# Nanobody variants against a bacterial CYTH domain-containing protein

The site on this bacterial CYTH domain-containing protein posed a mixed chemical problem. A short helix and its neighbouring loops and strands presented hydrophobic side chains among polar groups, so a binder had to cover nonpolar surface while accommodating atoms that would otherwise hydrogen-bond to water.

Target sequence: MTNEIERKFLVKEIPAGLMNYPSNEISQGYLAVTDDAEIRIRKKGNKYFETVKSGKGLKRKEIEVEIGEKAFRSLWPRTEGKRVDKTRYEIPYDGLVIELDVYSGPLAGLAVAEVEFVSEEESARFSPPEWLGREVTHDVRYGNKSLALYGKPVD

Starting nanobody sequence: EVQLVESGGGLVQPGRSLTLSCAASGFAVSTNGMGWYRQAPGKQRELVAAIVSVWTGKADSVKGRFTISRDNAKNSIYLQMNSLRPEDTALYYCAANNNEGGEKKMYWGQGTQVTVSS

Predicted complex (target, then binder):
Amino acid sequence: MTNEIERKFLVKEIPAGLMNYPSNEISQGYLAVTDDAEIRIRKKGNKYFETVKSGKGLKRKEIEVEIGEKAFRSLWPRTEGKRVDKTRYEIPYDGLVIELDVYSGPLAGLAVAEVEFVSEEESARFSPPEWLGREVTHDVRYGNKSLALYGKPVD
Amino acid sequence: EVQLVESGGGLVQPGRSLTLSCAASGFAVSTNGMGWYRQAPGKQRELVAAIVSVWTGKADSVKGRFTISRDNAKNSIYLQMNSLRPEDTALYYCAANNNEGGEKKMYWGQGTQVTVSS
């Protein structure tokens, strides 16, 4: 049994029909980031979450709980300077779902697509649509934590 | 109250240009995905062009001829239509979407008619 496998891509353009796909607005901010832990809060649509990640590498532990709007609003100011705002679109493609994140605010101009696979064989057979660009799967600078703390990567 | 009001349609000869405008009220055009759709008689409404954040996209049939743009100060979007063809004849709609409350909601204008004919 294998866990889900994820690949990430930059995009060359957005698909013309993007507005027709299901989407959610996501606002995410970090309360604490240390070598061994991160604490973040997130608004996704009308729901609010707190996530605590601890540990390293393969032994990471993650706890996510739904929190109330009042708790989120109380904590949100503490995330200033450590935030990501984006709209996530869910795009059907060849039996898969491509999650396209279109960033806004300080990260405007960035769009990142993610695809989850049930197996390495499915991942290897994936034929990216023409609107996907460079694969950045292993580039940690395109993770939400890095984007929130350091902004858009410079190549 | 969300409102979208299109203008700029009309009768034009093939090869000519038109600019459509859509004035929005009740929300900021900078915060939503917005676009232009069109519906020809007897056909389904189809997306023509969209703008999301700083990104734009267009239907293949209008690529190289139509350009969508946004003016945040006027809270408006535009469709510049060049090299018009008879097949571009349609009722053109401005549309906006948002995911308020985790639920997709699409707002539509009443449409502006574009007729391309000799």

All structures and outcomes described here were computed, and none was verified in the laboratory. Residues are numbered sequentially along each chain, without an antibody numbering scheme.

In the starting model, the nanobody's second binding loop (CDR2) placed Val52 and Trp55 around target Ile14. Its third loop (CDR3) contacted target Met19, Asn20, Ser23 and Asn46, while framework Tyr37 hydrogen-bonded to target Asn20. Each trial mutated the best-ranked nanobody so far, called the incumbent, and compared the variant with it.

Trial 1. Mutating alanine 96 to leucine in CDR3 left predicted binding essentially unchanged. Both side chains only grazed target Met19, so the larger hydrophobic group found no additional surface to cover. The incumbent was retained.

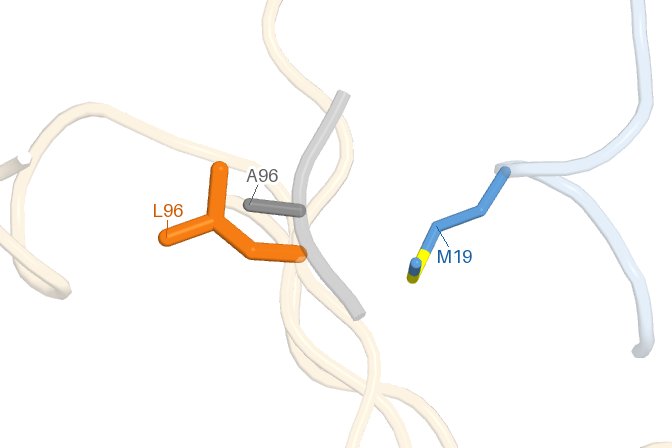
Alanine 96 to leucine beside target Met19, with the old side chain in gray, the new one in orange and the target in blue. The close-ups each come from a single predicted structure, whose polar contacts are dashed; only those that persist from model to model count as bonds in the text.

Trial 2. Asparagine 97 to leucine and glycine 101 to serine, both in CDR3, came out behind in the prediction and were dropped. Leu97 still rested against target Met19 but lacked the amide that had hydrogen-bonded to its backbone. Binder position 101 also lost its backbone hydrogen bond to target Asn46. Either loss could have contributed.

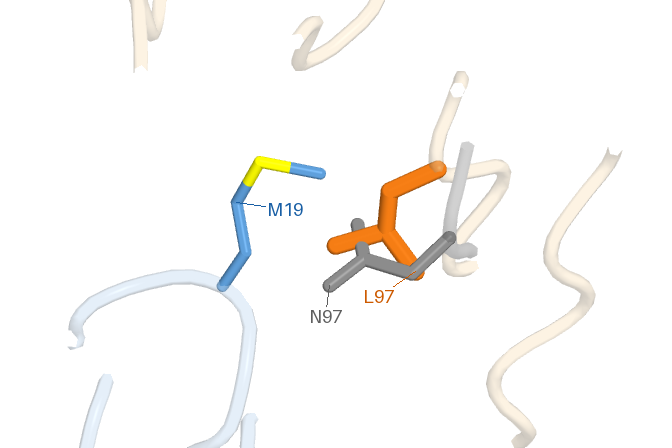
Asparagine 97 to leucine beside target Met19.

Trial 3. For methionine 34 to phenylalanine in CDR1 with glycine 101 to leucine, the predicted effect was negative, and the incumbent stood. Met34 had lightly touched target Met19, and the Gly101 backbone had bonded to target Asn46. The variant could not be placed reliably on the target, so its contacts offered no explanation.

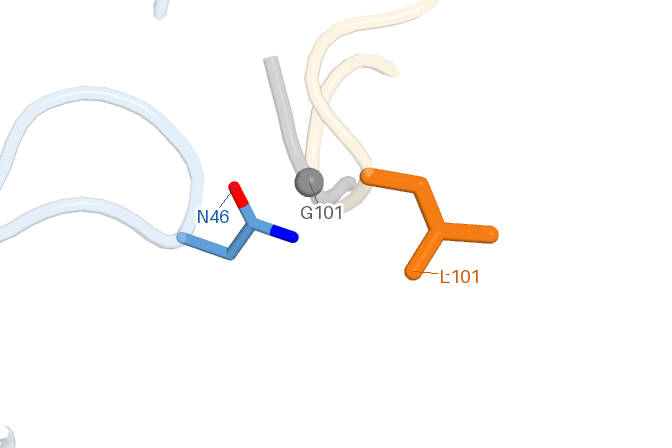
Glycine 101 to leucine, shown with target Asn46.

Trial 4. Asparagine 99 to phenylalanine in CDR3 was expected to enhance affinity, and the variant became the incumbent. Asn99 had contacted and hydrogen-bonded to target Ser23, whereas the ring lay across target strand residues Ser23, Asn24, Glu25 and Thr87. Even polar residues offer carbon surface to a flat ring, and the broader contact probably outweighed the lost bond. Elsewhere, binder Lys104 gained a hydrogen bond to the backbone of target Tyr21, while binder Asn97 lost its bond to target Met19.

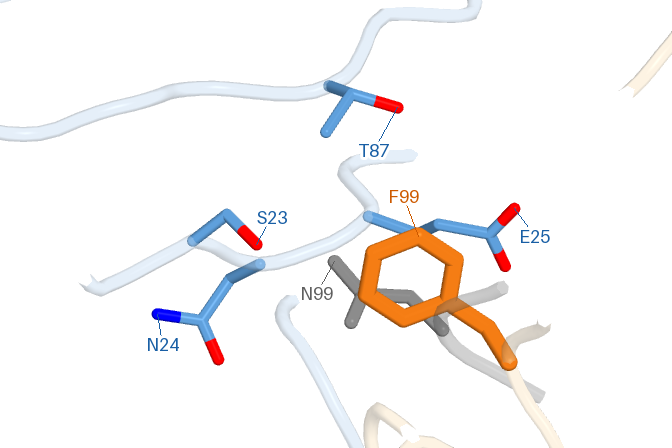
Asparagine 99 to phenylalanine with target Ser23, Asn24, Glu25 and Thr87, the old binder superimposed on the new pose.

Trial 5. With tryptophan 55 to phenylalanine in CDR2 and lysine 104 to leucine in CDR3, predicted binding was greatly reduced, and neither was kept. Phe55 held on to target Ile14 and Ala111, exchanging Val11, Lys12 and Glu13 for Gly109 and Leu110. Leu104 could not replace the lysine's hydrogen bonds to the backbone of target Met19 and Tyr21. Those missing bonds were a plausible cause, although the mutations were not separated.

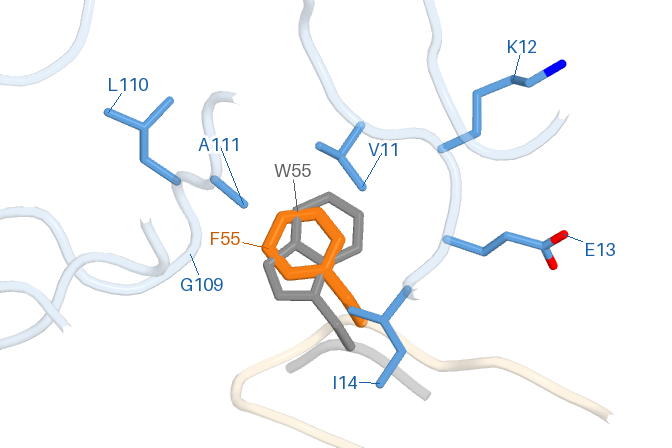
Tryptophan 55 to phenylalanine between target segments Val11 to Ile14 and Gly109 to Ala111.

Trial 6. Valine 52 to glutamate in CDR2 came out far behind in the prediction and was discarded. Valine had nestled against target Ile14 and Leu18. Glutamate instead contacted target Tyr89 and Val102 and hydrogen-bonded to the tyrosine. That bond probably could not repay the cost of moving a carboxylate from water into largely nonpolar surroundings.

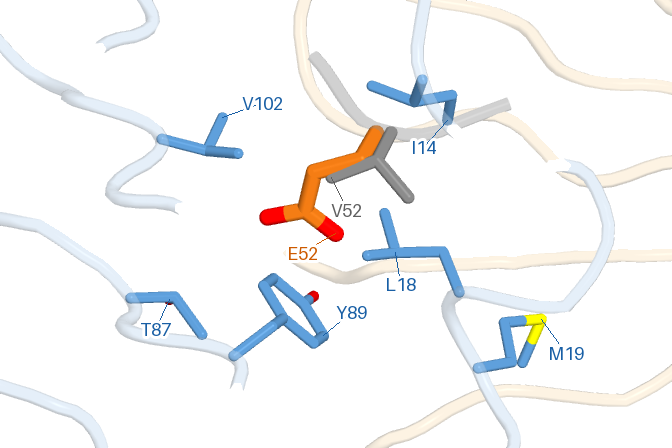
Valine 52 to glutamate among target Ile14, Leu18, Tyr89 and Val102.

Trial 7. The variant combining tryptophan 55 to glutamate and phenylalanine 99 to histidine was expected to be a much weaker binder and was set aside. Trp55 had covered the patch around target Val11 and Ile14, and Phe99 the strand around target Asn24. Making both positions more polar may have weakened separate anchors, but the modelled complex was too uncertain to show this.

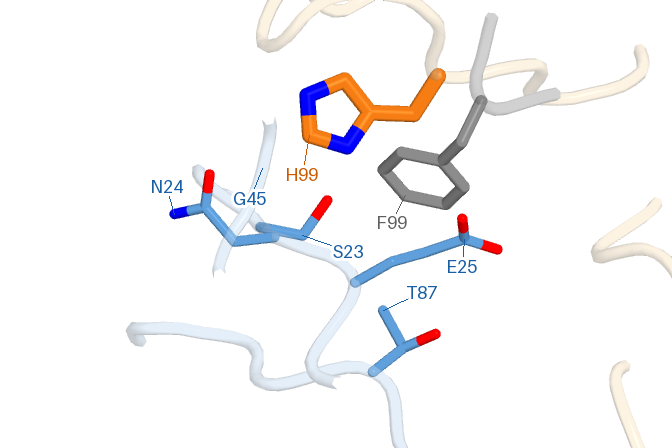
Phenylalanine 99 to histidine near target Ser23, Asn24, Glu25 and Thr87, the variant superimposed on the earlier pose.

Trial 8. Lysine 58 to tyrosine in CDR2 and methionine 106 to threonine in CDR3 together had a positive predicted effect, and both were carried forward. Position 58 only brushed target Ala16 before and after, and Thr106 gave up the methionine's contact with target Met19. These local changes did not explain the gain. It may have been indirect, since binder Val52 regained contact with target Val102 and binder Asn97 recovered its bond to the target Met19 backbone.

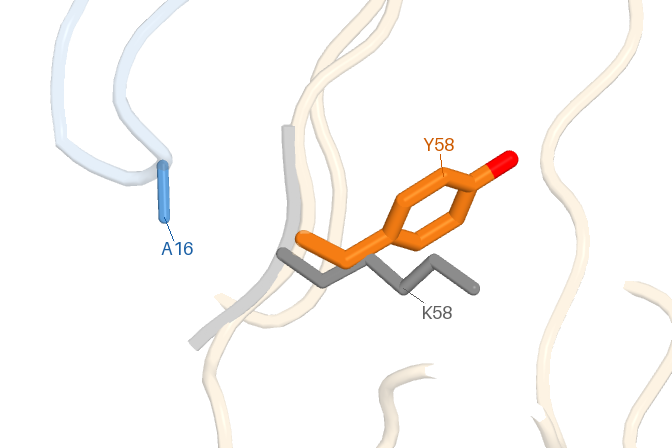
Lysine 58 to tyrosine beside target Ala16.

Trial 9. Valine 52 to serine was expected to reduce affinity sharply, so valine stayed. It had contacted a hydrophobic cluster formed by target Ile14, Leu18, Tyr89 and Val102. The smaller, polar serine would presumably fill that space poorly, although no dependable arrangement emerged for the variant.

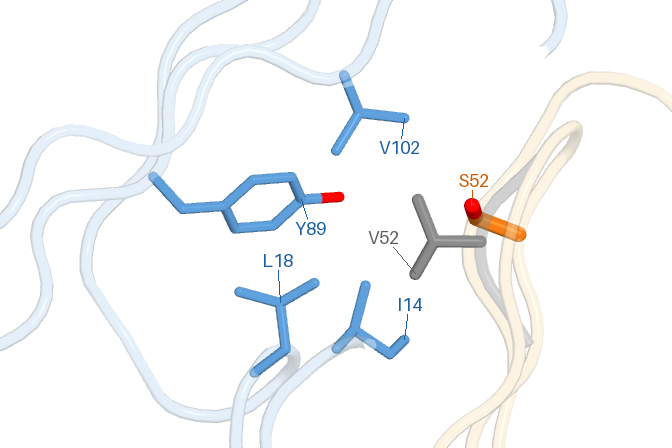
Valine 52 to serine among target Ile14, Leu18, Tyr89 and Val102, the variant superimposed on the earlier pose.

Trial 10. Serine 53 to isoleucine in CDR2, paired with asparagine 97 to leucine, had a strongly negative predicted effect, and the incumbent remained. Ile53 pressed against target Val102, which serine had only skimmed. Leu97 again kept contact with target Met19 but lost the hydrogen bond to its backbone. Together with trial 2, this suggested a role for the asparagine amide, though neither trial isolated it.

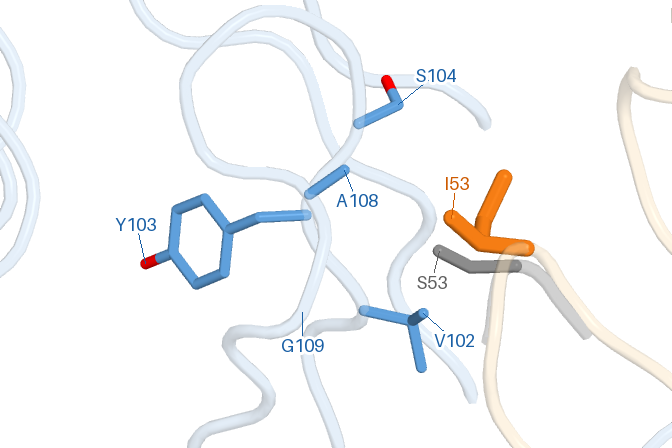
Serine 53 to isoleucine near target Val102, Tyr103 and Gly109.

Trial 11. Phenylalanine 99 to tyrosine came out about level in the prediction and was not adopted. The ring still covered target Ser23, Asn24 and Glu25, and the residue gained a hydrogen bond to Ser23 while losing contact with Thr87. Aromatic coverage of the strand appeared to matter more than the extra bond.

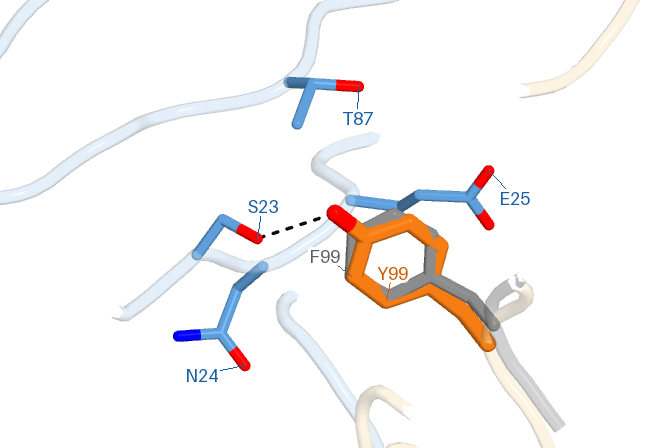
Phenylalanine 99 to tyrosine with target Ser23, Asn24, Glu25 and Thr87.

Trial 12. After mutation of tryptophan 55 to leucine and glycine 101 to tyrosine, predicted binding was about the same, and the incumbent stood. Leu55 retained target Val11 and Ile14 but no longer reached Glu13, Gly109 or Ala111. The Tyr101 backbone bonded to target Asn46, and binder Leu47 and Val54 gained contacts with target Met19 and Gly109, respectively. These additions may have offset the smaller footprint of leucine.

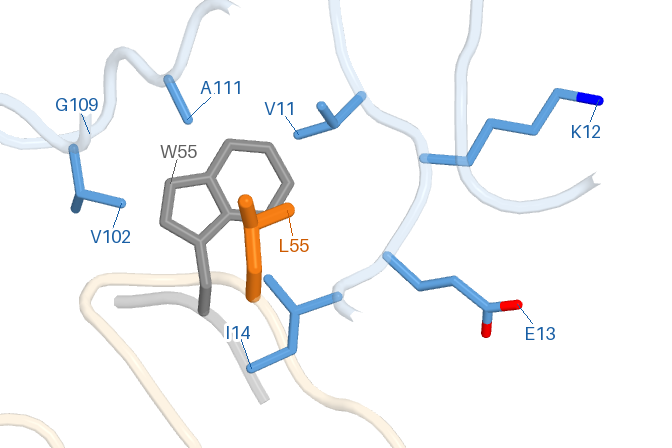
Tryptophan 55 to leucine near target Val11, Glu13, Ile14, Gly109 and Ala111.

Trial 13. Glycine 33 to leucine in CDR1, with tryptophan 55 to phenylalanine, came out ahead in the prediction and gave a new incumbent. Where glycine had hardly reached target Met19, Leu33 lay against Leu18, Met19 and Tyr89. Phe55 kept most of the tryptophan's contacts, trading target Glu13 for Leu110. Binder Ser53 gained a hydrogen bond to the target Gly109 backbone, while binder Val52 relinquished target Leu18 and Tyr89. Filling hydrophobic space beside the helix plausibly helped, but neither mutation could be credited alone.

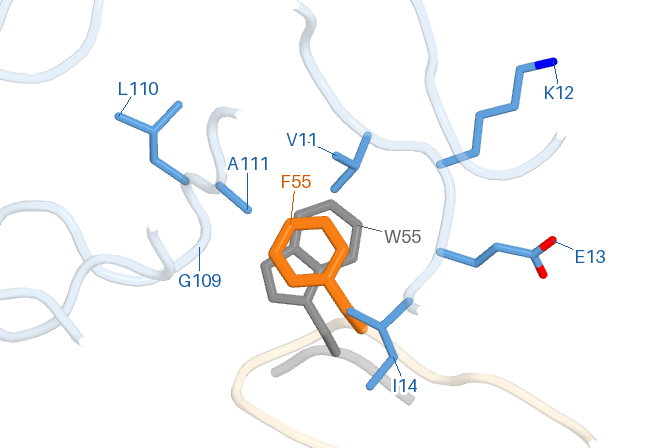
Tryptophan 55 to phenylalanine near target Val11, Ile14, Gly109, Leu110 and Ala111.

Trial 14. Threonine 56 to valine and glycine 57 to isoleucine, both in CDR2, were together expected to reduce affinity and were dropped. Ile57 gained contact with target Ile14, but the hydrogen bond between that residue's backbone and the binder backbone at position 56 disappeared. Binder Tyr37 also lost its bond to target Asn20. Since valine has the same backbone groups as threonine, the losses suggested a shift of the loop.

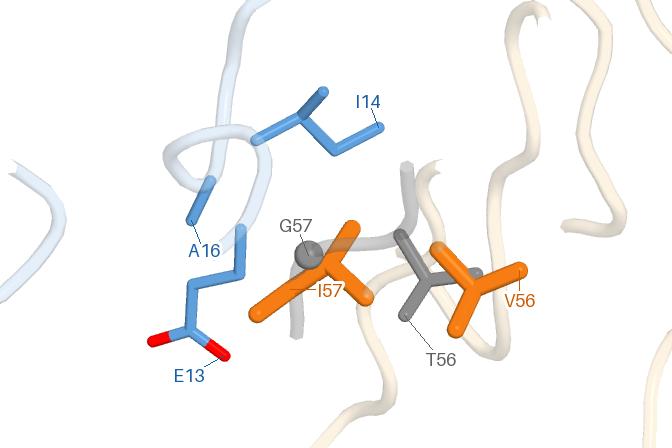
Threonine 56 to valine and glycine 57 to isoleucine near target Glu13, Ile14 and Ala16.

Trial 15. The predicted effect of glycine 101 to asparagine with glutamate 103 to leucine in CDR3 was neutral, and neither was kept. Asn101 lost the backbone hydrogen bond to target Asn46, and position 103 made no consistent target contact with either side chain. The Asn46 bond therefore seemed dispensable in this background.

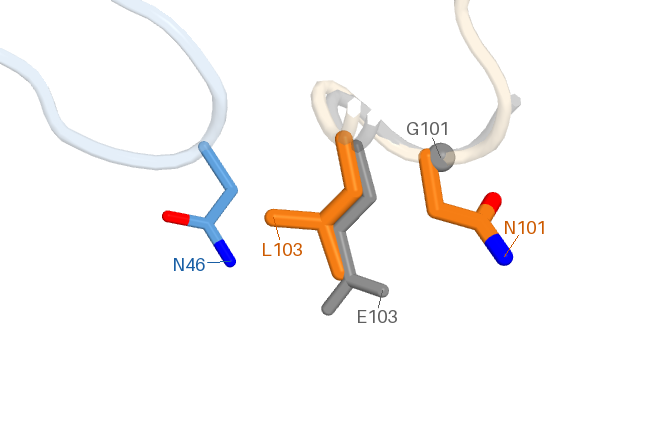
Glycine 101 to asparagine and glutamate 103 to leucine, shown with target Asn46.

Trial 16. Alanine 96 to valine made no appreciable difference to predicted binding, so alanine was retained. Like leucine in trial 1, valine remained at the fringe of target Met19. Neighbouring binder Ala95 lost its contact with that methionine at no evident cost.

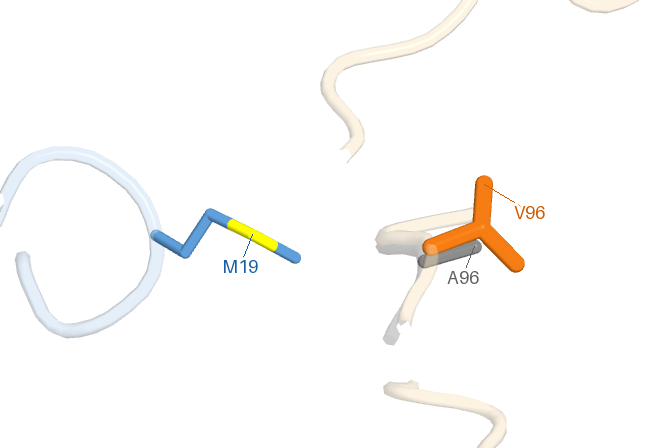
Alanine 96 to valine beside target Met19.

Trial 17. Valine 52 to leucine with tyrosine 58 to phenylalanine left expected affinity about the same, and the incumbent stayed. Leu52 kept target Val102 and exchanged Ile14 for Tyr89, while Phe58 only grazed target Ala16. Binder Ser53 lost its bond to target Gly109. Unlike glutamate and serine, leucine preserved the hydrophobic character of position 52, which probably explained the tolerance.

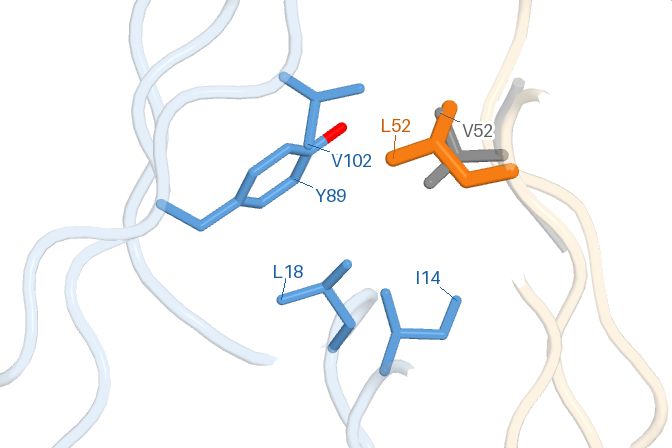
Valine 52 to leucine among target Ile14, Leu18, Tyr89 and Val102.

Trial 18. Glycine 35 to isoleucine in CDR1 was expected to give a much weaker binder and was not carried forward. Ile35 made firm contact with target Met19, which glycine had scarcely touched. However, binder Tyr37 lost its hydrogen bond to target Asn20, and binder Asn97 its bond to the target Met19 backbone. The added bulk probably held the helix away from these polar partners.

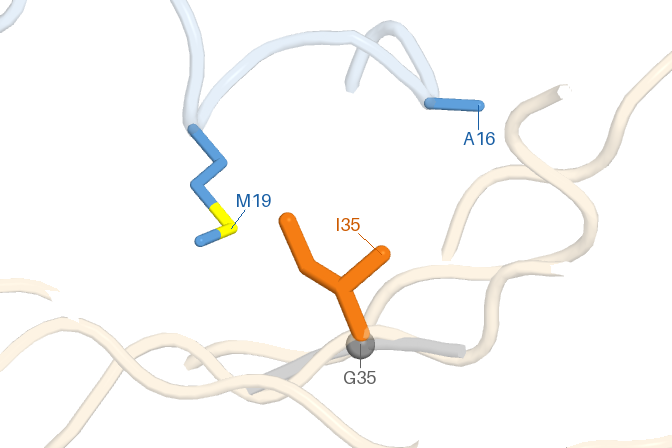
Glycine 35 to isoleucine near target Ala16 and Met19.

The best design overall was the incumbent from trial 13, which came out far ahead of the start in the prediction and had a confidently modelled interface. It carried glycine 33 to leucine, tryptophan 55 to phenylalanine, lysine 58 to tyrosine, asparagine 99 to phenylalanine and methionine 106 to threonine.

Final nanobody sequence: EVQLVESGGGLVQPGRSLTLSCAASGFAVSTNLMGWYRQAPGKQRELVAAIVSVFTGYADSVKGRFTISRDNAKNSIYLQMNSLRPEDTALYYCAANNFEGGEKKTYWGQGTQVTVSS

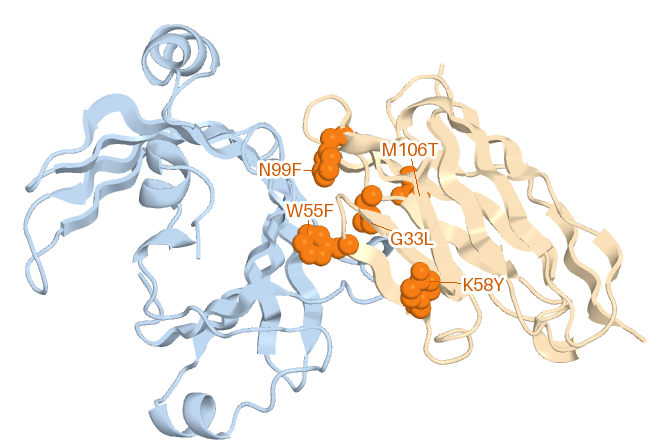
The final complex, with the target in pale blue, the binder in pale orange and side chains that differ from the start as orange spheres.

The predictions favored a binder that covered the surfaces flanking the target helix with hydrophobic side chains. The clearest gain came from an aromatic ring at binder position 99, where phenylalanine or tyrosine lay over target Ser23 to Glu25. Position 52 suited valine or leucine against the cluster around target Val102. Leucine at 33, against target Leu18, Met19 and Tyr89, was favored jointly with phenylalanine at 55, a position that also accommodated tryptophan or leucine beside target Val11 and Ile14.

The favored models also kept hydrogen bonds at and around the helix: binder Tyr37 to target Asn20, binder Asn97 and Lys104 to the target backbone around Met19, and the binder Thr56 backbone to target Ile14. Tyr58 and Thr106 were favored as a pair, without a clear direct role.

The predictions argued against charged or small polar residues at binder position 52 and against bulk at 35. On the less certain evidence of paired mutations, they also disfavored leucine at 97 or 104 and branched hydrophobic residues at 56 and 57. Added hydrophobic bulk appeared useful where it reached uncovered target surface and left most of the polar network intact.